# Tuning a minibinder against an EF-hand domain-containing protein

The target is an EF-hand domain-containing protein: MSNNKTYKDAFALFDKKGTGKIPVEHLGDLLRAVGQNPTLAEISELQSTIKTPEFDFETYEKIINRPDGFKPLGLPEDYIKGFQVFDKEQTGYIGVGELRYILTSIGEKLTDAEVDELLKGVNVTAEGNVDYVEFVKSILDQ

The starting minibinder is: MSPVERFEEIFDAADEGDPGSRLKAILIALWMSRGPVREFYREHGIPYDPSPLFARVLRIIRRR

Predicted starting complex, target first:
Amino acid sequence: MSNNKTYKDAFALFDKKGTGKIPVEHLGDLLRAVGQNPTLAEISELQSTIKTPEFDFETYEKIINRPDGFKPLGLPEDYIKGFQVFDKEQTGYIGVGELRYILTSIGEKLTDAEVDELLKGVNVTAEGNVDYVEFVKSILDQ
Amino acid sequence: MSPVERFEEIFDAADEGDPGSRLKAILIALWMSRGPVREFYREHGIPYDPSPLFARVLRIIRRR
Repeated sequence: MSNNKTYKDAFALFDKKGTGKIPVEHLGDLLRAVGQNPTLAEISELQSTIKTPEFDFETYEKIINRPDGFKPLGLPEDYIKGFQVFDKEQTGYIGVGELRYILTSIGEKLTDAEVDELLKGVNVTAEGNVDYVEFVKSILDQ
Repeated sequence: MSPVERFEEIFDAADEGDPGSRLKAILIALWMSRGPVREFYREHGIPYDPSPLFARVLRIIRRR
């Protein structure tokens, strides 16, 4: 699905010295840069298959083309539904105080400081609301 | 533990079918795409595509 030029461009950016090799420690960042989303466990497993401190383009290409390396990307609506569960009238907005309550009280509870970090840079209206539809779309349409 | 490491752990553990956990995963992915990870990539001239984070989020939020 990604074009071969994109793979080469990303490799070249990570290969800052032009040696044709990239340190194994940067494997995860490189895979994410080309459109894959490996877990930390998956990255560790892949790194363990590389017997040297660096990998070349051939090794990288094999890793990129592994089965299930590229996972389908959903539509904005799929992510917006996660917010809509808490926005019963489907206004497209959720109060920042309501977000904080959900994040600190439901499931694995975040601290207030952790919520502050997650919401850093999020646009909040004068009324204290987040336009989560615009937020999701702005990130996905980059 | 750094915020990135803390949030990565929460994200990896978010395989529960609970709406709060799914919302947390969405917010963490959005934060990673706009926060310290994106700044690191921008500073180093590395192209950054957050689509893979959102693909993983999709797997989490479709789990019912």

All structures and binding effects here are model predictions, so experiments might show something different.

## 1. Positions 33, 52 and 54

Problem: Suppose the binder carries phenylalanine in place of Ser33, glutamate in place of Pro52 and alanine in place of Phe54. What happens to binding?

Solution: It is predicted to improve. Ser33 hardly reaches the target, whereas Phe33 settles against target Leu73, Tyr79 and Leu140, apparently taking over from Phe54. The pose shifts, Ala54 meets target Leu73, and Glu52 gives up proline's contacts around target Asn37. This mutant becomes the working design.

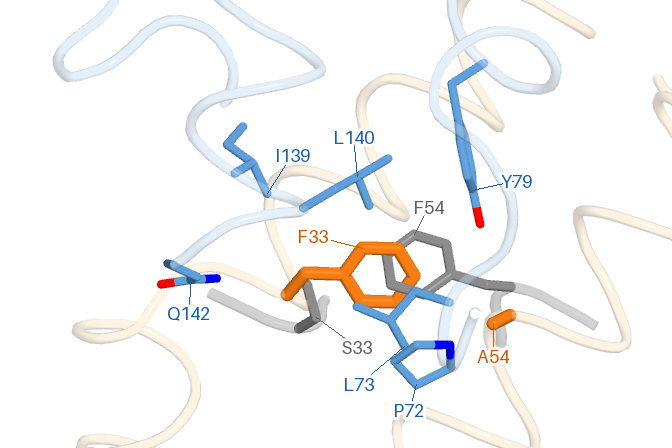
Alanine in place of Phe54 and phenylalanine in place of Ser33 near target Leu73, Tyr79 and Leu140, with old side chains gray, new ones orange and target residues blue. The close-ups each come from a single predicted structure, whose polar contacts are dashed; only those that persist from model to model count as bonds in the text.

## 2. Positions 22, 35, 51 and 61

Problem: Do isoleucine in place of Arg22, proline in place of Gly35, alanine in place of Ser51 and leucine in place of Ile61 improve binding, or are they a liability?

Solution: They improve predicted binding. Pro35 rests against target Gln142, replacing a backbone hydrogen bond, and Leu61 keeps target Tyr79. Ala51 loosens from target Asn37, position 22 has no lasting contact, and binder Leu27 gains target Leu118. No single substitution can be credited, and all four enter the working design.

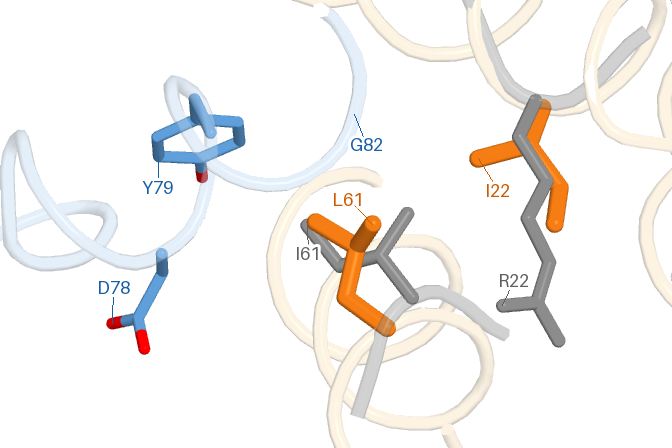
Leucine in place of Ile61 and isoleucine in place of Arg22, with target Asp78, Tyr79 and Gly82.

## 3. Positions 6 and 57

Problem: Do tyrosine in place of Arg6 and alanine in place of Val57 weaken or strengthen the association?

Solution: They weaken it greatly in the model, leaving no reliable pose. Tyrosine cannot reproduce the salt bridge from loop residue Arg6 to target Glu114. That seems the likelier cost, since Val57 only grazes target Tyr79. The working design stands.

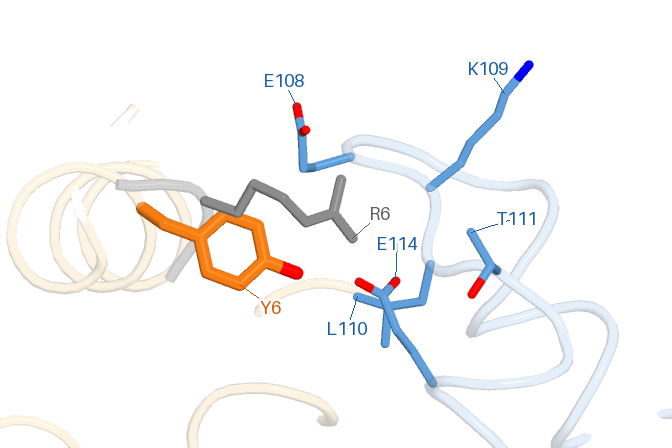
Tyrosine in place of Arg6, with target Lys109 and Glu114.

## 4. Positions 10, 23 and 49

Problem: What do methionine in place of Ile10, serine in place of Leu23 and proline in place of Asp49 do to the complex?

Solution: They are predicted to weaken it severely, and its arrangement becomes uncertain. Leu23, on binder helix 2, normally lies against target Phe83 and Phe86, which small, polar serine would probably cover poorly. Contacts with target Glu108 and Thr39 are also at stake. None is kept.

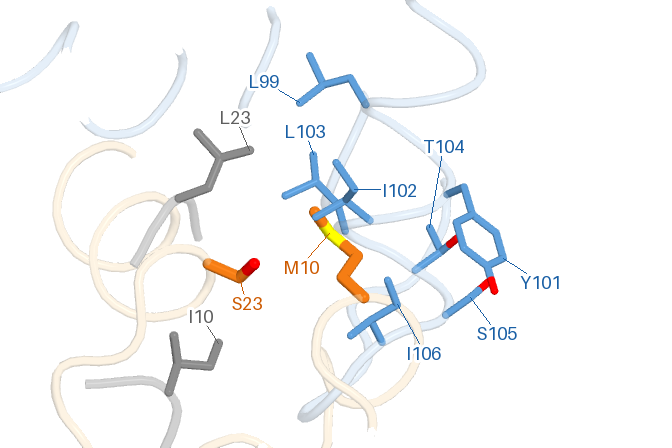
Serine in place of Leu23 and methionine in place of Ile10, with target Leu99, Ile102 and Ile106.

## 5. Positions 24, 27, 28 and 34

Problem: Before anyone orders tryptophan in place of Lys24, tyrosine in place of both Leu27 and Ile28, and valine in place of Arg34, does this mutant hurt binding?

Solution: Yes, predicted binding suffers badly, with no convincing pose. Larger rings may crowd the hydrophobic surface around target Leu103 and Leu118. The Lys24 and Arg34 side chains, which hydrogen bond to the target backbone, also disappear. The mutant is dropped.

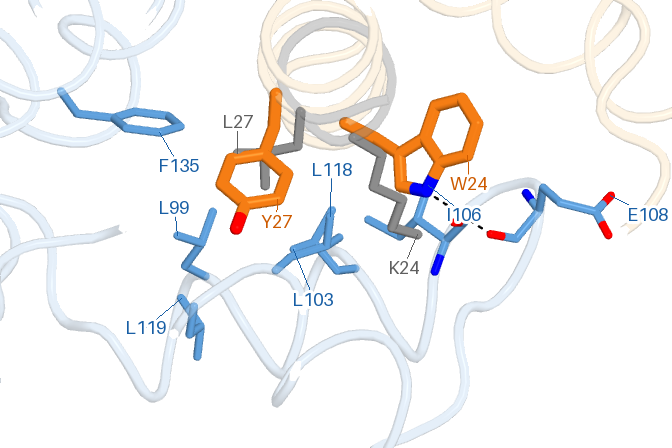
Tryptophan in place of Lys24 and tyrosine in place of Leu27, with target Leu103, Leu118 and Phe135.

## 6. Positions 9, 20 and 28

Problem: Suppose we introduce lysine in place of Glu9, tyrosine in place of Gly20 and glutamine in place of Ile28. How does binding respond?

Solution: It is expected to weaken. Lys9 removes a like-charge pairing with target Glu108, and Tyr20 reaches target Phe86, Ile102 and Ile106. However, Gln28 loses target Leu118, and binder Pro19 leaves target Val85 and Phe86. The losses seemingly outweigh the gains, and nothing carries forward.

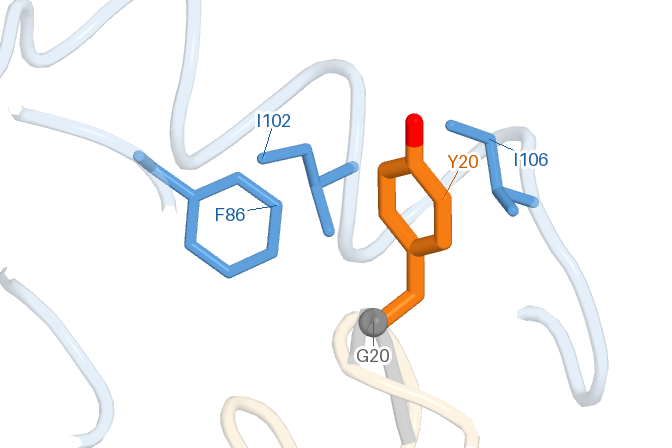
Tyrosine in place of Gly20, with target Phe86, Ile102 and Ile106.

## 7. Positions 24, 26 and 48

Problem: Are leucine in place of Lys24, valine in place of Ile26 and tryptophan in place of Tyr48 an improvement or a liability?

Solution: A large predicted liability. Leu24 keeps hydrophobic contact but cannot make lysine's hydrogen bonds to the backbone of target Ile106 and Glu108. The shorter Val26 loses target Gly82 and Phe83, and Trp48 finds no lasting partner. The working design is unchanged.

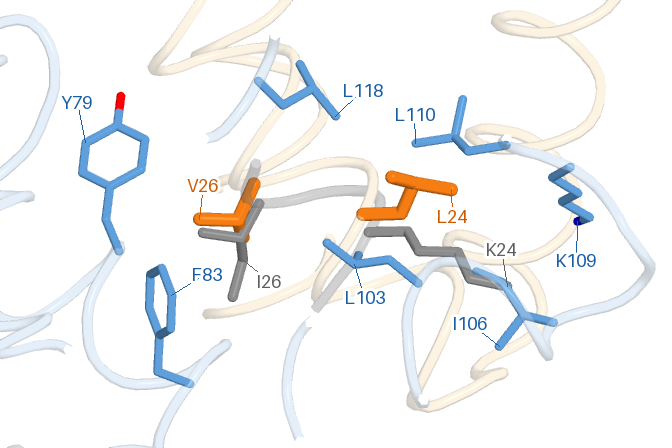
Leucine in place of Lys24 and valine in place of Ile26, with target Tyr79, Phe83 and Ile106.

## 8. Positions 27, 30, 31 and 49

Problem: Do valine in place of Leu27, glutamine in place of Leu30, histidine in place of Trp31 and methionine in place of Asp49 weaken or strengthen the association?

Solution: They sharply weaken the modelled association, leaving the pose unresolved. The three helix 2 residues normally cover hydrophobic side chains including target Phe83, Leu118 and Ile139. Smaller or more polar replacements probably cover them less well. All four are discarded.

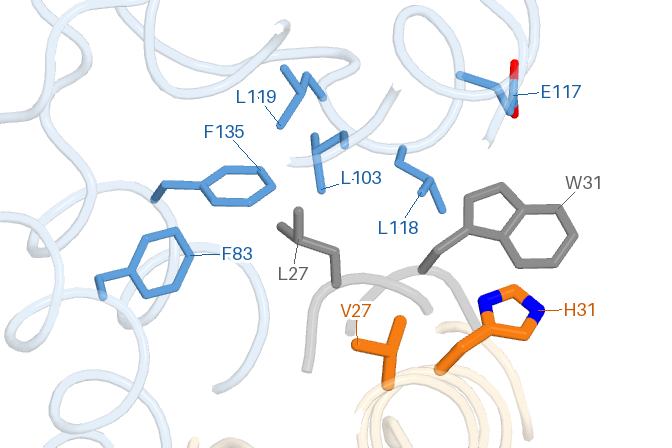
Valine in place of Leu27 and histidine in place of Trp31, with target Phe83, Glu117 and Leu118.

## 9. Positions 30, 50 and 62

Problem: What do glutamate in place of Leu30, leucine in place of Pro50 and lysine in place of Arg62 do to the complex's strength?

Solution: Its computed strength falls steeply, and no dependable pose emerges. Burying glutamate where Leu30 meets target Ile139 and Leu140 is a plausible cause. Disturbing Pro50's contact with target Leu73 or Arg62's salt bridge to target Asp78 could contribute. None is retained.

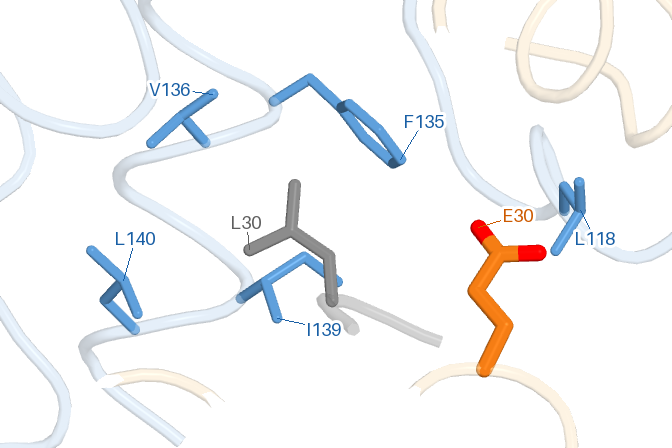
Glutamate in place of Leu30, with target Phe135, Ile139 and Leu140.

## 10. Positions 24 and 49

Problem: Before leucine in place of Lys24 and proline in place of Asp49 go on an order sheet, do they hurt binding?

Solution: Yes, heavily, according to the model, which cannot place the binder reliably. Losing lysine's hydrogen bonds is again a suspect, though proline may also distort the binder loop beside target Thr39. The pair is set aside.

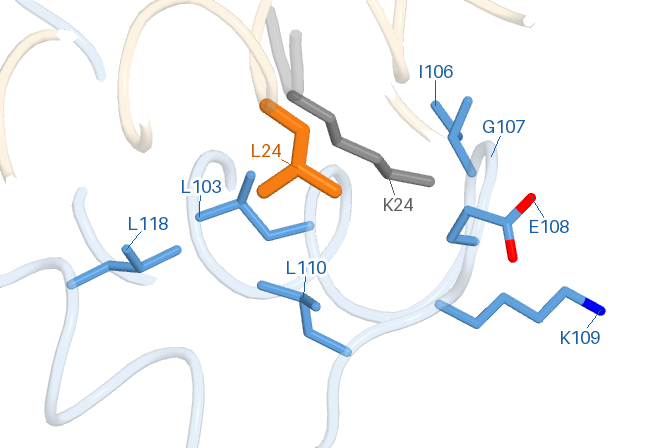
Leucine in place of Lys24, with target Leu103, Ile106 and Glu108.

## 11. Positions 20, 28 and 51

Problem: Suppose the binder has glutamate in place of Gly20 and leucine in place of both Ile28 and Ala51. What happens to binding?

Solution: It is predicted to become much weaker. Glu20 brings charge against hydrophobic target Phe86, Ile102 and Ile106. Leu51 gains target Asn37, but Leu28 only brushes target Leu118, and binder Leu27 loses target Leu118 and Leu119. As in mutant 6, bulk at position 20 may unseat helix 2. The working design stays.

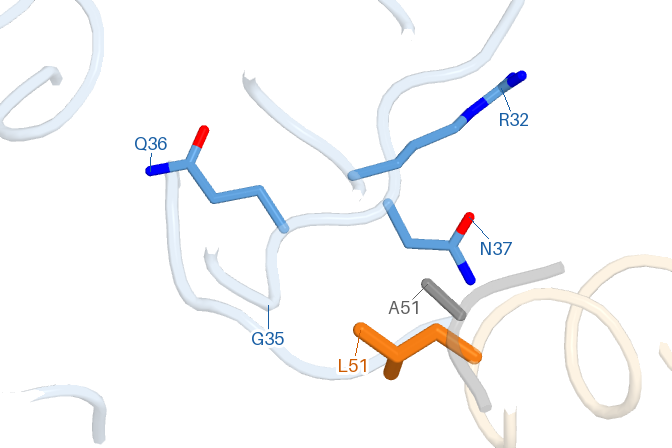
Leucine in place of Ala51, with target Arg32 and Asn37.

## 12. Positions 23, 33, 51 and 58

Problem: Do phenylalanine in place of Leu23, histidine in place of Phe33, leucine in place of Ala51 and phenylalanine in place of Leu58 help or hinder binding?

Solution: They greatly hinder predicted binding, and no trustworthy pose remains. Phe23 may be too bulky beside target Phe83 and Phe86, while His33 and Phe58 both replace side chains that lean on target Tyr79. The mutant goes no further.

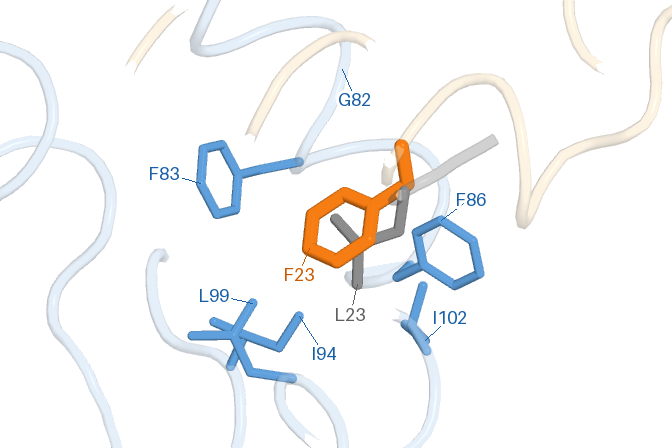
Phenylalanine in place of Leu23, with target Phe83, Phe86 and Leu99.

## 13. Positions 4 and 31

Problem: Do proline in place of Val4 and tyrosine in place of Trp31 weaken or strengthen the association?

Solution: They strengthen it in the model. Like tryptophan, Tyr31 hydrogen bonds to target Glu117 and lies against target Leu118. Position 4 has no persistent contact either way, and binder Pro50 eases off target Leu73, so the contacts do not explain the gain. Both substitutions join the working design.

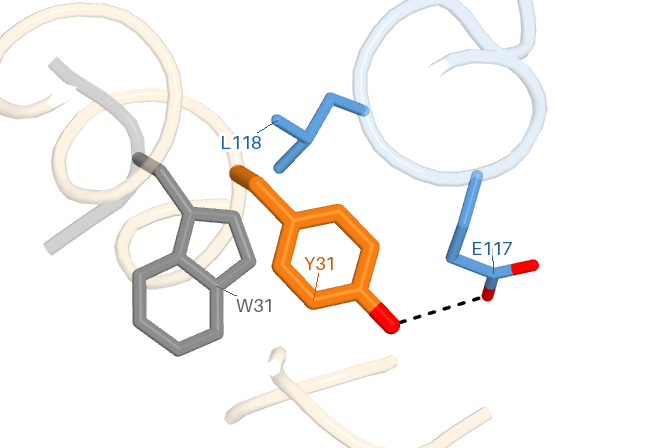
Tyrosine in place of Trp31, with target Glu117 and Leu118.

## 14. Positions 44 and 50

Problem: What do arginine in place of His44 and aspartate in place of Pro50 do to the complex?

Solution: They are predicted to weaken it. Position 44 has no steady partner before or after. Asp50 presses a charge against target Leu73, which proline only skims, and losing proline might also alter binder helix 4. Neither is kept.

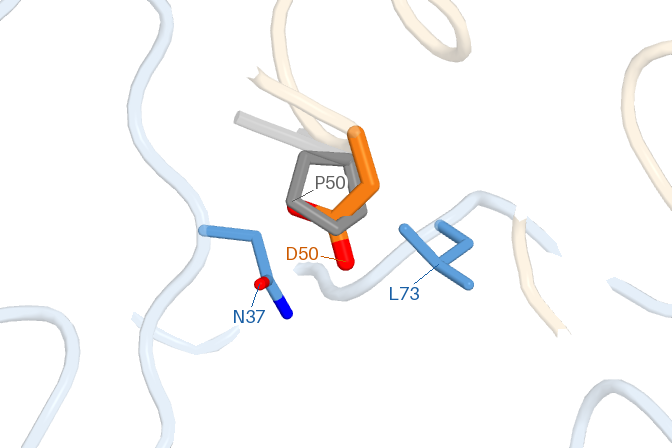
Aspartate in place of Pro50, with target Asn37 and Leu73.

## 15. Positions 34, 51, 58 and 62

Problem: Before ordering leucine in place of Arg34, tryptophan in place of Ala51 and tyrosine in place of both Leu58 and Arg62, should we expect binding to suffer?

Solution: Yes, the predicted loss is large. Leu34 forfeits hydrogen bonds to the backbone of target Leu118 and Lys120, Tyr58 loses target Asp78 and Tyr79, and Arg62's salt bridge is gone. A new hydrogen bond from Trp51 to target Asn37 evidently cannot compensate. The working design holds.

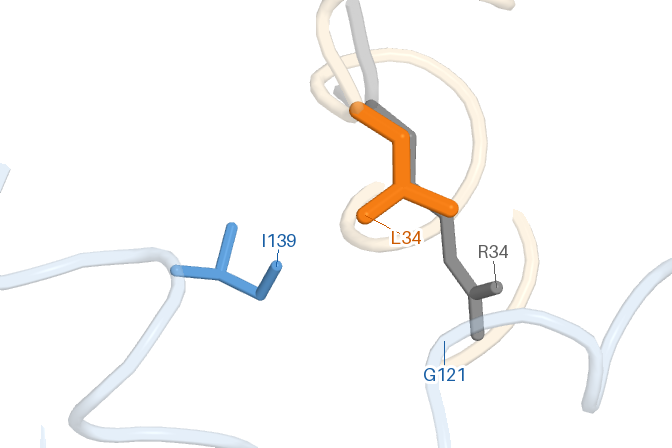
Leucine in place of Arg34, with target Gly121 and Ile139.

## 16. Positions 26, 33, 51 and 61

Problem: Suppose we put tryptophan in place of Ile26, leucine in place of Phe33, valine in place of Ala51 and arginine in place of Leu61. What follows?

Solution: Computed binding drops sharply. Trp26 adds a hydrogen bond to the target Tyr79 backbone, and Val51 gains contacts around target Asn37. But Leu33 retains only target Tyr79, Arg61 disengages, and binder Arg62 loses its salt bridge. Those losses probably dominate, and the mutant is dropped.

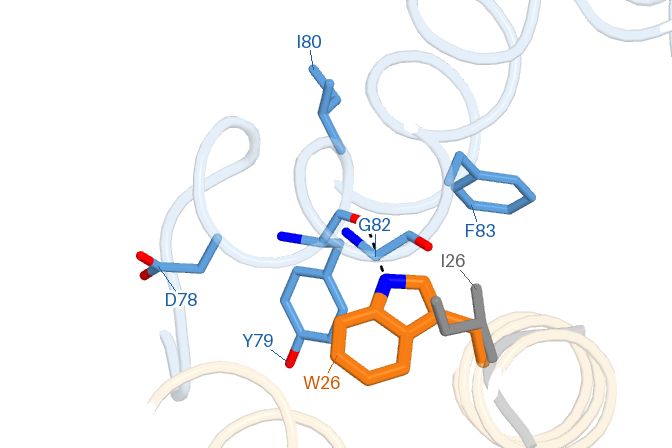
Tryptophan in place of Ile26, with target Tyr79, Gly82 and Phe83.

## 17. Positions 24 and 50

Problem: Are leucine in place of Lys24 and aspartate in place of Pro50 an asset or a liability?

Solution: A serious liability in the model. Asp50 forms a salt bridge with target Arg32, but the pose shifts, lysine's hydrogen bonds vanish, and binder Arg34 lets go of the target Lys120 backbone. Neither substitution is adopted.

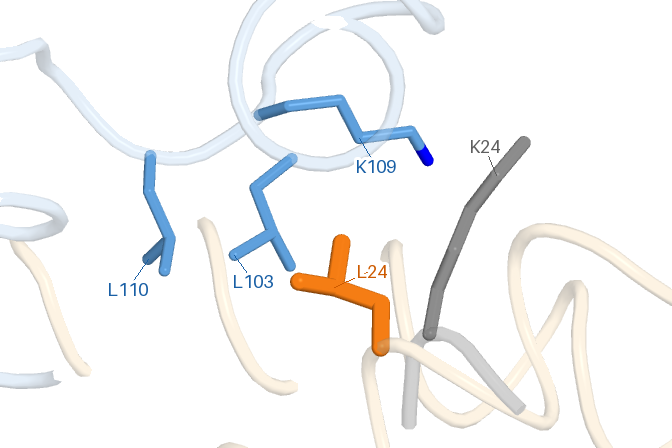
Leucine in place of Lys24, with target Leu103, Lys109 and Leu110.

## 18. Positions 19, 34 and 58

Problem: Do phenylalanine in place of Pro19, glutamine in place of Arg34 and tryptophan in place of Leu58 weaken or strengthen the association?

Solution: They are expected to weaken it greatly, with the pose left in doubt. Large rings may not fit where Pro19 meets target Val85 and Phe86, or where Leu58 meets target Tyr79. Glutamine may also fall short of the backbone that arginine reaches. Nothing carries forward.

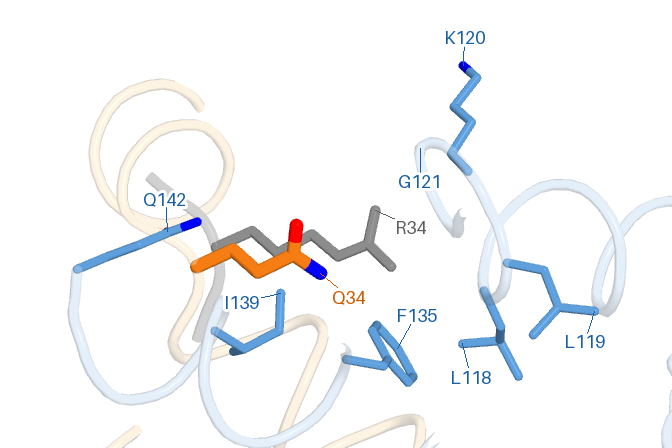
Glutamine in place of Arg34, with target Leu118, Lys120 and Ile139.

## 19. Positions 4, 24, 31 and 33

Problem: What do glutamate in place of Pro4, leucine in place of Lys24, tryptophan in place of Tyr31 and methionine in place of Phe33 do to the complex?

Solution: They weaken the predicted complex severely. Trp31 and Met33 keep the same partners and Glu4 has none, while Leu24 again lacks lysine's hydrogen bonds. That is the likeliest cause, although mutant 13's substitutions are also removed and binder Leu61 slips off target Tyr79. The working design remains.

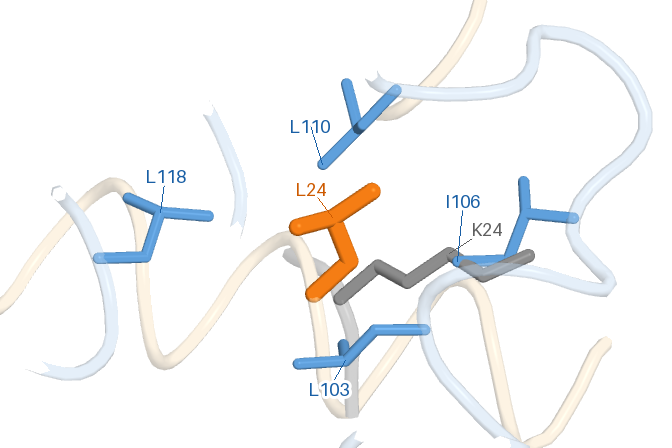
Leucine in place of Lys24, with target Leu103, Ile106 and Leu110.

## What this target wants from a binder

Mutant 13, which inherits the substitutions of mutants 1 and 2, is the best overall, with a confidently modelled interface and far better predicted binding than the start.

Its sequence is: MSPPERFEEIFDAADEGDPGSILKAILIALYMFRPPVREFYREHGIPYDPAELAARVLRILRRR

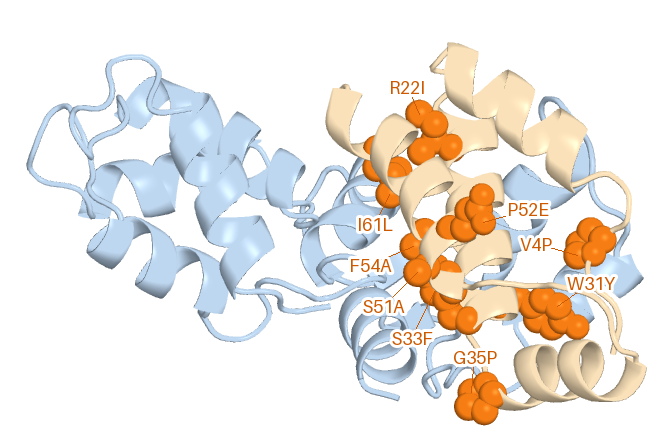
The whole final complex, with the target pale blue, the binder pale orange and side chains that differ from the start as orange spheres.

The predictions favor a hydrophobic face on binder helix 2. Medium-sized aliphatic side chains at Leu23, Ile26, Leu27, Ile28 and Leu30 cover a surface that includes target Phe83, Phe86, Leu103, Leu118 and Phe135. Aromatic rings suit position 31, where tyrosine hydrogen bonds to target Glu117, and position 33, where phenylalanine joins binder Leu58 and Leu61 around target Tyr79.

Around that core, they favor long, positively charged side chains. Binder Lys24 and Arg34 donate hydrogen bonds to the target backbone, while binder Arg6 and Arg62 pair with target Glu114 and Asp78, respectively. Every mutant lacking Lys24 is predicted to bind far worse.

Because substitutions always come in groups, lessons about single positions remain inferences. With that caution, the predictions favor keeping binder positions 19, 20 and 51 small, avoiding polar residues or extra bulk in the aliphatic core, and preserving the charged anchors even when a replacement offers more hydrophobic contact.